Scientist: The target is a bacterial monooxygenase: MTTERVFMTDAVEYDAVGPIMRSGDIADAVIDAVAEDNPGRDVYVTDRGDYLHIHTLMDCRLTRASLERNLGRSYDLSMLEIEMPSFAGRMQTSDKEYRWYLKS

The starting minibinder is: GNFNPVVYLNFPGLPGVPPLVLNPESDVPQNIGVPRKEAESAVEVVRKEIARKGLPQFEAEIVYKDGSDIARIEISKKQ

Colleague: Every judgement about binding here comes from predicted structures, so both structures and outcomes are computed rather than measured.

Scientist: In the binder, loop residue N4 hydrogen-bonds to target Y14, and G33 in strand 3 pairs backbone to backbone with target P85. Could you tell me whether N4G+G33L is likely to hurt the interaction?

Colleague: No, it should help greatly, and this variant becomes the current lead. L33 keeps the backbone bond and packs against target E81, M84 and P85. G4 only grazes the target, but binder N2 now pairs with the target's Y14 backbone, and binder F3 meets target A11 and E13. Leucine may cover exposed surface while glycine lets the loop settle, though their contributions can't be separated.

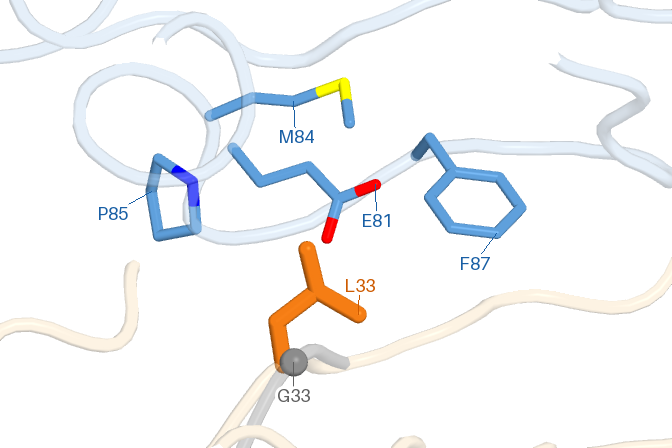
G33L beside target E81, M84, P85 and F87, with the old side chain gray, the new one orange and target residues blue. Dashes in these pictures mark polar contacts in a single prediction; the text counts only contacts that most of the models share.

Scientist: Binder V28, in a loop, rests against target D15, A88 and L102, while L33 covers the patch around target P85. True or false: V28W+L33S binds less tightly than the current lead.

Colleague: True, it is predicted to bind far less tightly. No reliable bound arrangement emerges, so there are no new contacts to read. Tryptophan may be too bulky, serine too small and polar, or both.

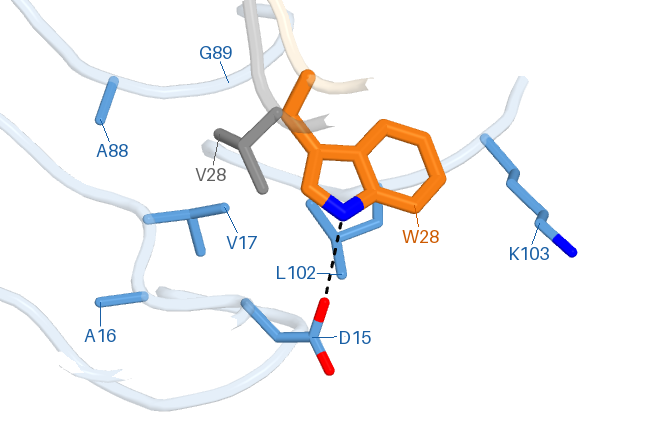
V28W with target D15, A88, L102 and their neighbours.

Scientist: In the binder's opening loop, G1 brushes target E13 and P5 brushes target D10. Is binding impaired by G1S+P5L?

Colleague: No, predicted binding is preserved, and the current lead stays. S1 still brushes target E13, and L5 finds no lasting partner. Both positions probably contribute too little contact for these edits to matter.

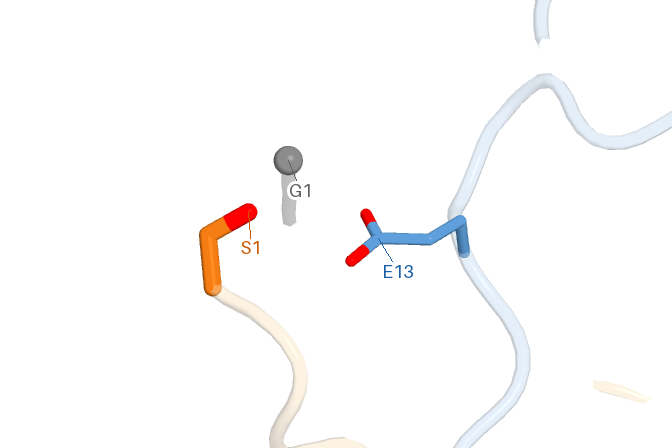
G1S near target E13, with the old binder laid onto the new pose.

Scientist: Binder P29, in the loop before strand 3, lies against target G89 and shares a backbone hydrogen bond with it. Is P29I favourable or unfavourable?

Colleague: Favourable in the prediction, so it joins the current lead. I29 keeps the backbone bond and packs against target R90, while binder Y8 gains a hydrogen bond to target R48. Isoleucine plausibly reaches the nonpolar stretch of the R90 side chain better than proline's compact ring does.

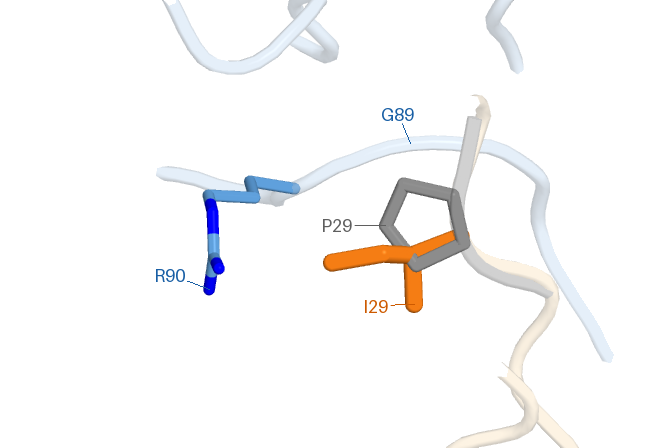
P29I beside target G89 and R90.

Scientist: Binder L33 now sits against target P85 and F87, still bonded to the P85 backbone. What's L33F likely to do to binding?

Colleague: Likely nothing, so leucine stays. F33 retains those contacts and adds target M84, while binder Y8 loses its bond to target R48. This largely nonpolar patch seems to accept either hydrophobic side chain.

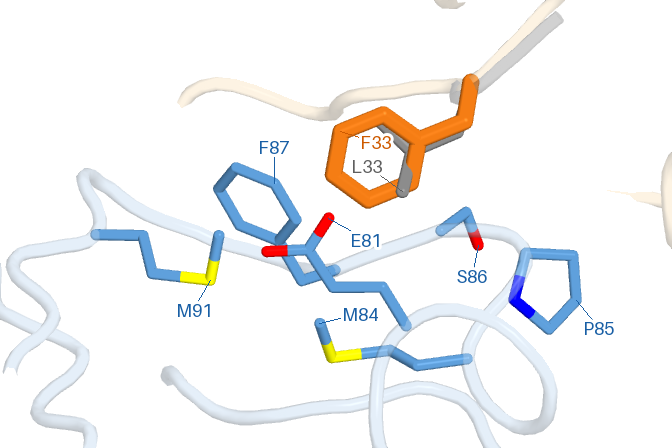
L33F among target residues including M84, P85 and F87.

Scientist: The backbone of binder loop residue G16 hydrogen-bonds to target Y51, and binder E74 in strand 5 just reaches target R90. Does G16A+E74L undermine what the current lead does well?

Colleague: Yes, it weakens predicted binding and is dropped. A16 loses the bond and only skims target Y51 and P85, and L74 has no stable contact. The loop may need glycine's backbone freedom, or removing a negative charge near the target's arginine may be costly.

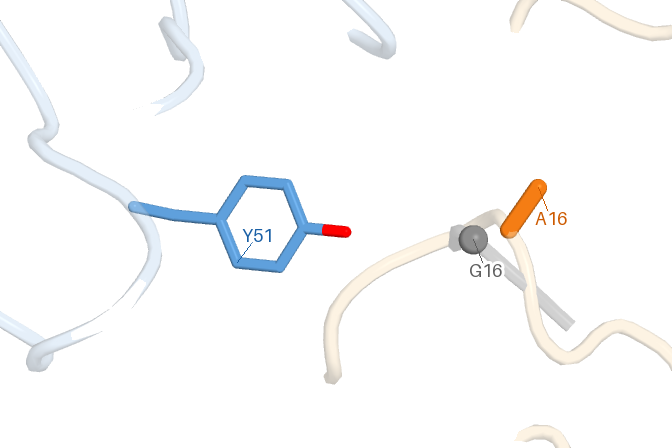
G16A next to target Y51.

Scientist: Binder N2 in the opening loop pairs with the backbone of target Y14, and binder Q30 in strand 3 leans on target A88. Is N2L+Q30V likely to hurt the interaction?

Colleague: Yes, it likely does, so neither edit is kept. The L2 backbone bonds to target E13 instead, and V30 makes only glancing contact with target S86, F87 and A88. Binder V28 also loses target L102, and binder L33 its packing against target P85. The strand may sit less snugly, though either edit could be responsible.

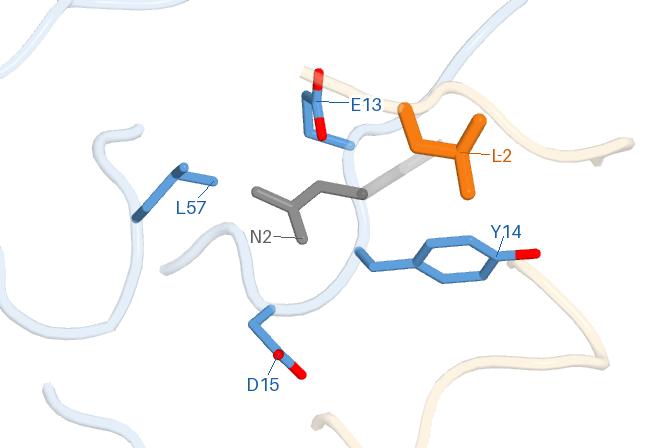
N2L with target E13, Y14, D15 and L57.

Scientist: Binder V21 in strand 2 contacts target V12. True or false: V21P binds less tightly than the current lead.

Colleague: False; it is predicted to bind more tightly and becomes the current lead. P21 keeps target V12 and adds target H53, although binder Y8 loses its bond to target R48. Proline often disrupts strands, but here its ring may fit against the histidine while holding the backbone in a useful shape.

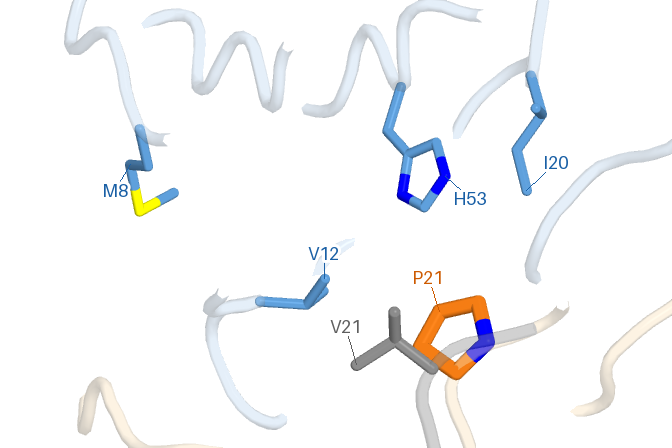
V21P with target M8, V12, I20 and H53.

Scientist: Binder N31 in strand 3 packs and pairs backbones with target F87, and its side chain hydrogen-bonds to the target backbone at F87 and G89. Binder V28 touches target D15, A88 and L102. Is binding impaired by V28I+N31F?

Colleague: Yes, severely in the prediction, and the variant is set aside. I28 keeps its contacts and adds target A16. F31 retains the pairing and packing but loses the side-chain hydrogen bonds, and binder I29 leaves target R90. Losing the amide is a plausible cause, since phenylalanine cannot satisfy those backbone groups, but that edit isn't isolated.

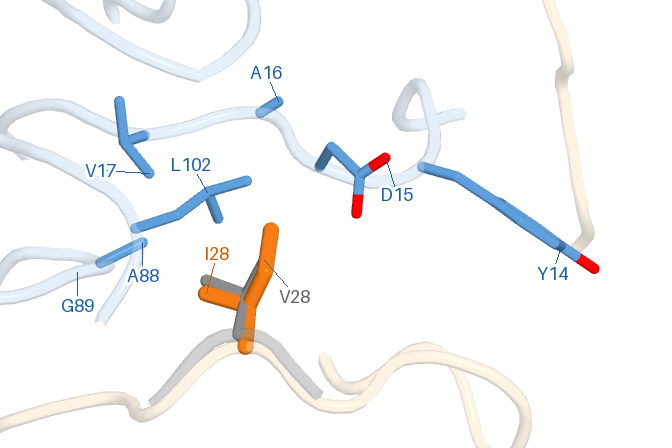
V28I among target residues including D15, A16, A88 and L102.

Scientist: Binder P18, in a loop, nestles against target I20, Y51 and P85, and N31 has its bonds to target F87 and G89. Is P18Y+N31M favourable or unfavourable?

Colleague: Strongly unfavourable, as modelled, so the current lead stands. The binder shifts, Y18 keeps only target P85, and M31 lacks the side-chain hydrogen bonds. Binder N2 and G16 also lose their bonds to target Y14 and Y51, respectively. Tyrosine may not fit proline's niche, and methionine is a poor substitute for an amide; either could contribute.

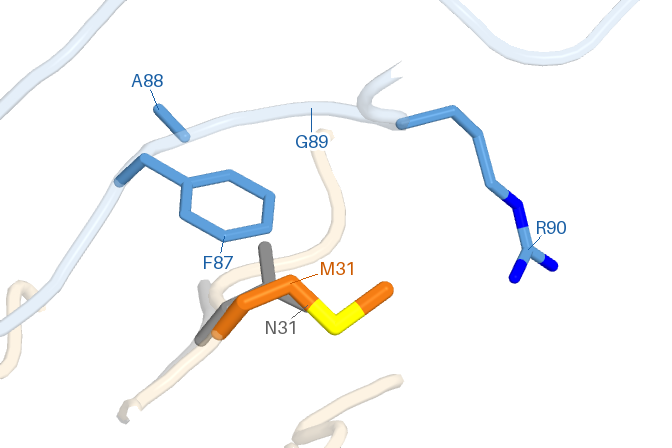
N31M beside target F87, A88, G89 and R90.

Scientist: Binder N2 now makes backbone bonds with target E13 and Y14 and lies against Y14, while binder G4 grazes target A11 and V12. What's N2Q+G4Q likely to do?

Colleague: Likely nothing to binding, and it isn't carried forward. Q2 has no persistent contact, and Q4 just brushes target Y14. The contacts at binder position 2 therefore look dispensable.

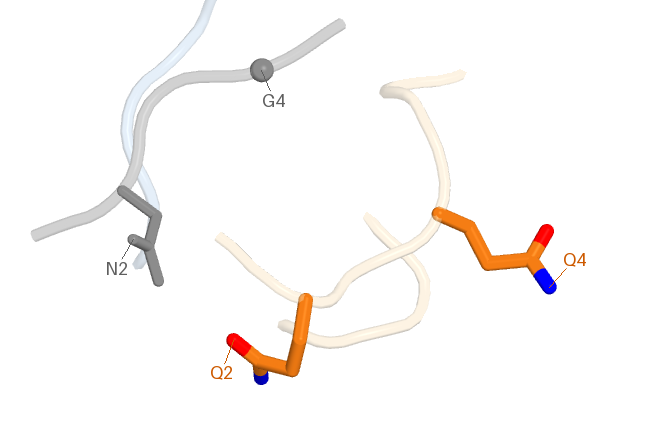
N2Q+G4Q with the old binder laid onto the new pose and no target residue close enough to draw.

Scientist: Next to N2 and its contacts with target E13 and Y14, binder F3 rests on target M8, E13 and Y44. Does N2Y+F3I undermine the current lead?

Colleague: No, it keeps pace in the prediction, without replacing it. Y2 retains the pairing and packing with target Y14, and I3 settles against target A11 and E13. This loop seems able to trade one set of contacts for another.

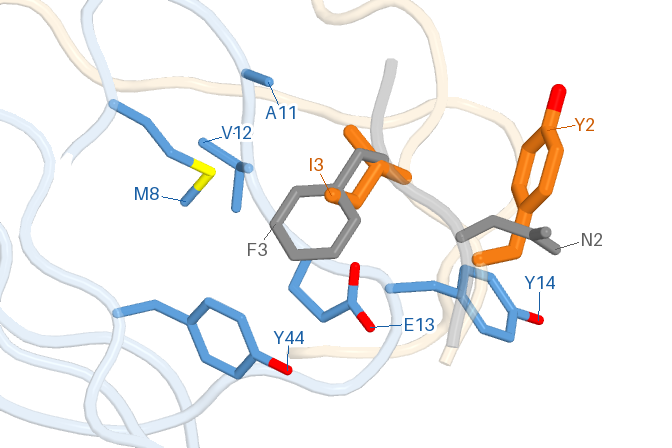
N2Y+F3I with target M8, A11, V12, E13, Y14 and Y44.

Scientist: Binder L20 in strand 2 lightly touches target I20 and S86, and binder R72 in strand 5 lies on target F87. Could you say whether L20F+R72I is likely to hurt?

Colleague: Yes, it likely hurts binding, so both edits are left out. F20 packs against target S86, I72 still meets target F87, and binder K65 gains a salt bridge with target E81, but binder P18 loses target I20. The new ring may disturb the nearby loop, or arginine's long side chain may suit the target's F87 better.

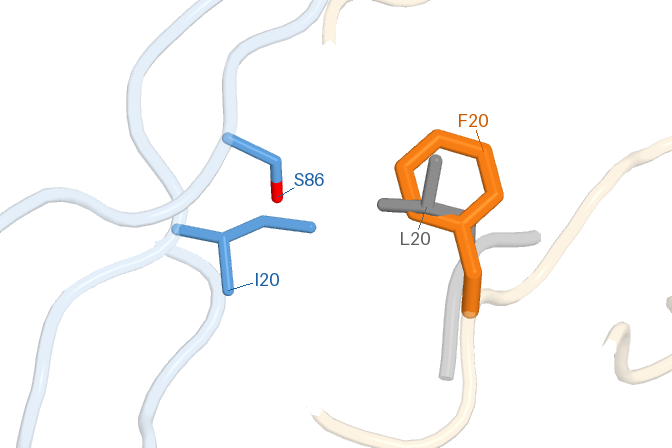
L20F near target I20 and S86.

Scientist: Binder loop residue N23 leans on target Y14, and N31 bonds to target F87 and G89. True or false: N23V+N31T binds less tightly than the current lead.

Colleague: True, far less tightly by prediction, and it is discarded. The binder can't be placed with confidence, so contacts offer no explanation. Threonine is polar but may be too short to reproduce asparagine's bonds, and N23V could also contribute.

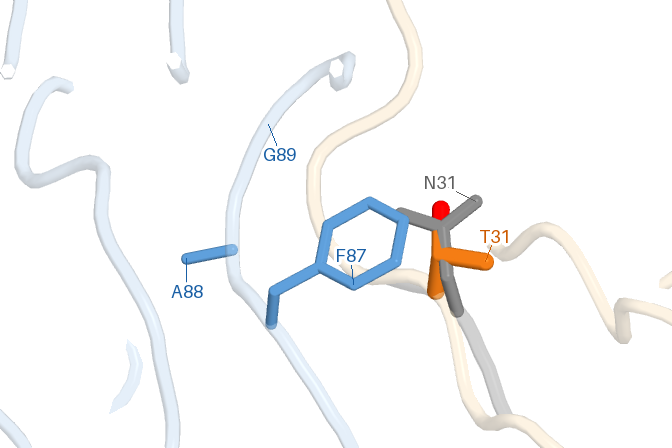
N31T with target F87, A88 and G89.

Scientist: Binder R52 in helix 1 has no regular contact with the target. Is binding impaired by R52K?

Colleague: No, it's expected to be preserved, and arginine stays. K52 doesn't engage the target either, so exchanging positive side chains there probably matters little.

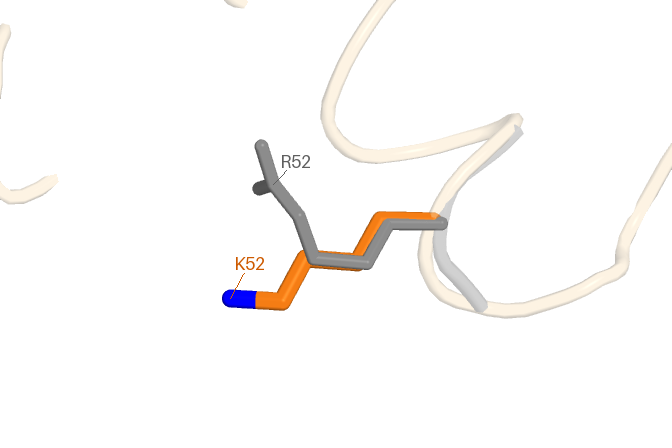
R52K, with no target residue close enough to draw.

Scientist: Binder G4 skims target A11 and V12, and binder I32 in strand 3 skims target P85 and S86. Is G4W+I32Y favourable or unfavourable?

Colleague: Very unfavourable in the prediction, so neither is adopted. W4 packs against target Y14 and Y32 against target S86, but binder N2 loses its packing with target Y14, and binder S26 its bond to that residue's backbone. One or both bulky rings may crowd the interface; the lost contacts alone hardly explain so large a drop.

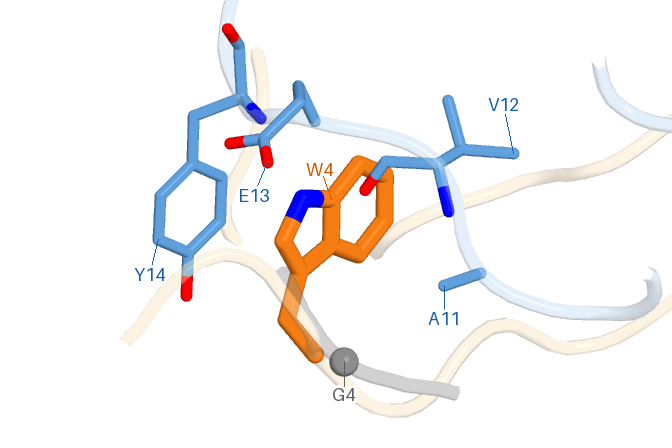
G4W beside target A11, V12, E13 and Y14.

Scientist: Binder L20 has its light contacts with target I20 and S86, while binder loop residue E25 packs against target Y14 and hydrogen-bonds to it. What's L20I+E25K likely to do to binding?

Colleague: Likely enhance it, making this the current lead. Binder I20 keeps the same light contacts, and K25 has no steady partner. Binder V28 gains target V17, and the binder's N31 backbone bonds to target S86. Isoleucine may stabilise the strand, or lysine may suit the acidic stretch around target E13 and D15, but the contacts don't settle which.

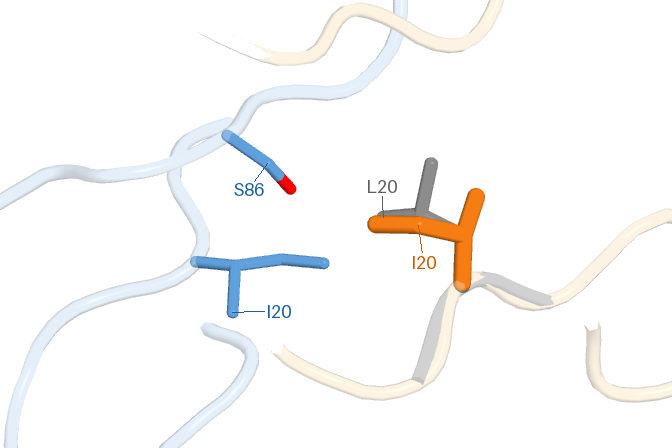
L20I near target I20 and S86.

Scientist: Binder I29 pairs with the target's G89 backbone and lies against its R90, while binder loop residue Q57 has no consistent contact. Does I29V+Q57I undermine the current lead?

Colleague: No, predicted binding keeps pace, and the current lead is unchanged. V29 keeps the backbone bond and packs against target G89, I57 stays unengaged, and binder E74 forms a salt bridge with target R90. That bridge may offset valine's shorter reach.

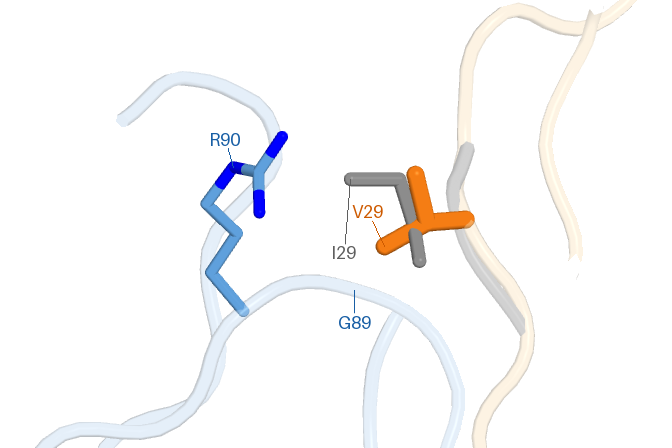
I29V beside target G89 and R90.

Scientist: Which design ranks best overall?

Colleague: The one carrying N4G+L20I+V21P+E25K+P29I+G33L. It is predicted to bind far better than the start, with a confidently modelled interface. Its sequence is: GNFGPVVYLNFPGLPGVPPIPLNPKSDVIQNILVPRKEAESAVEVVRKEIARKGLPQFEAEIVYKDGSDIARIEISKKQ

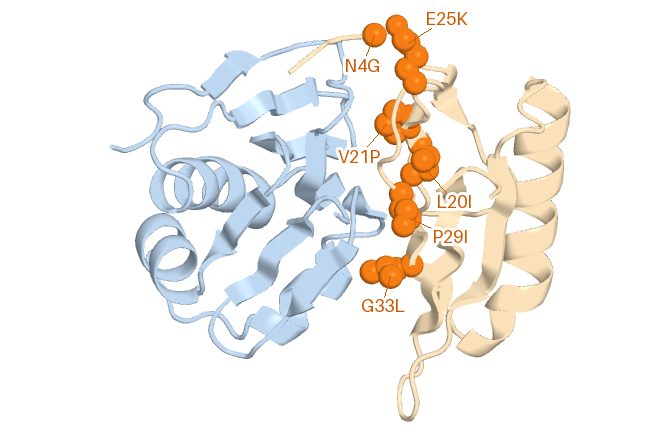
The final complex, with the target pale blue, the binder pale orange and side chains that differ from the start as orange spheres.

Scientist: What does this target want from a binder?

Colleague: The predictions favour backbone pairing between binder positions 29, 31 and 33 and target G89, F87 and P85. Along that binder segment, they favour isoleucine or valine at 29, leucine or phenylalanine at 33, and asparagine at 31, whose amide bonds to the target backbone. Every variant replacing N31 fares far worse, though each carries another edit.

Around that core, they favour compact nonpolar side chains: binder V28 against target A88 and L102, binder P18 against target Y51 and P85, and binder P21 against target H53. Binder I20 and K25 are favoured as a pair, while the binder's first few positions tolerate several substitutions.

The predictions argue against large aromatics at binder positions 4, 18, 20, 28 and 32, against serine at 33, and against giving up binder G16, Q30, R72 or E74. Each of those warnings comes from paired edits, so the blame on any single position remains uncertain.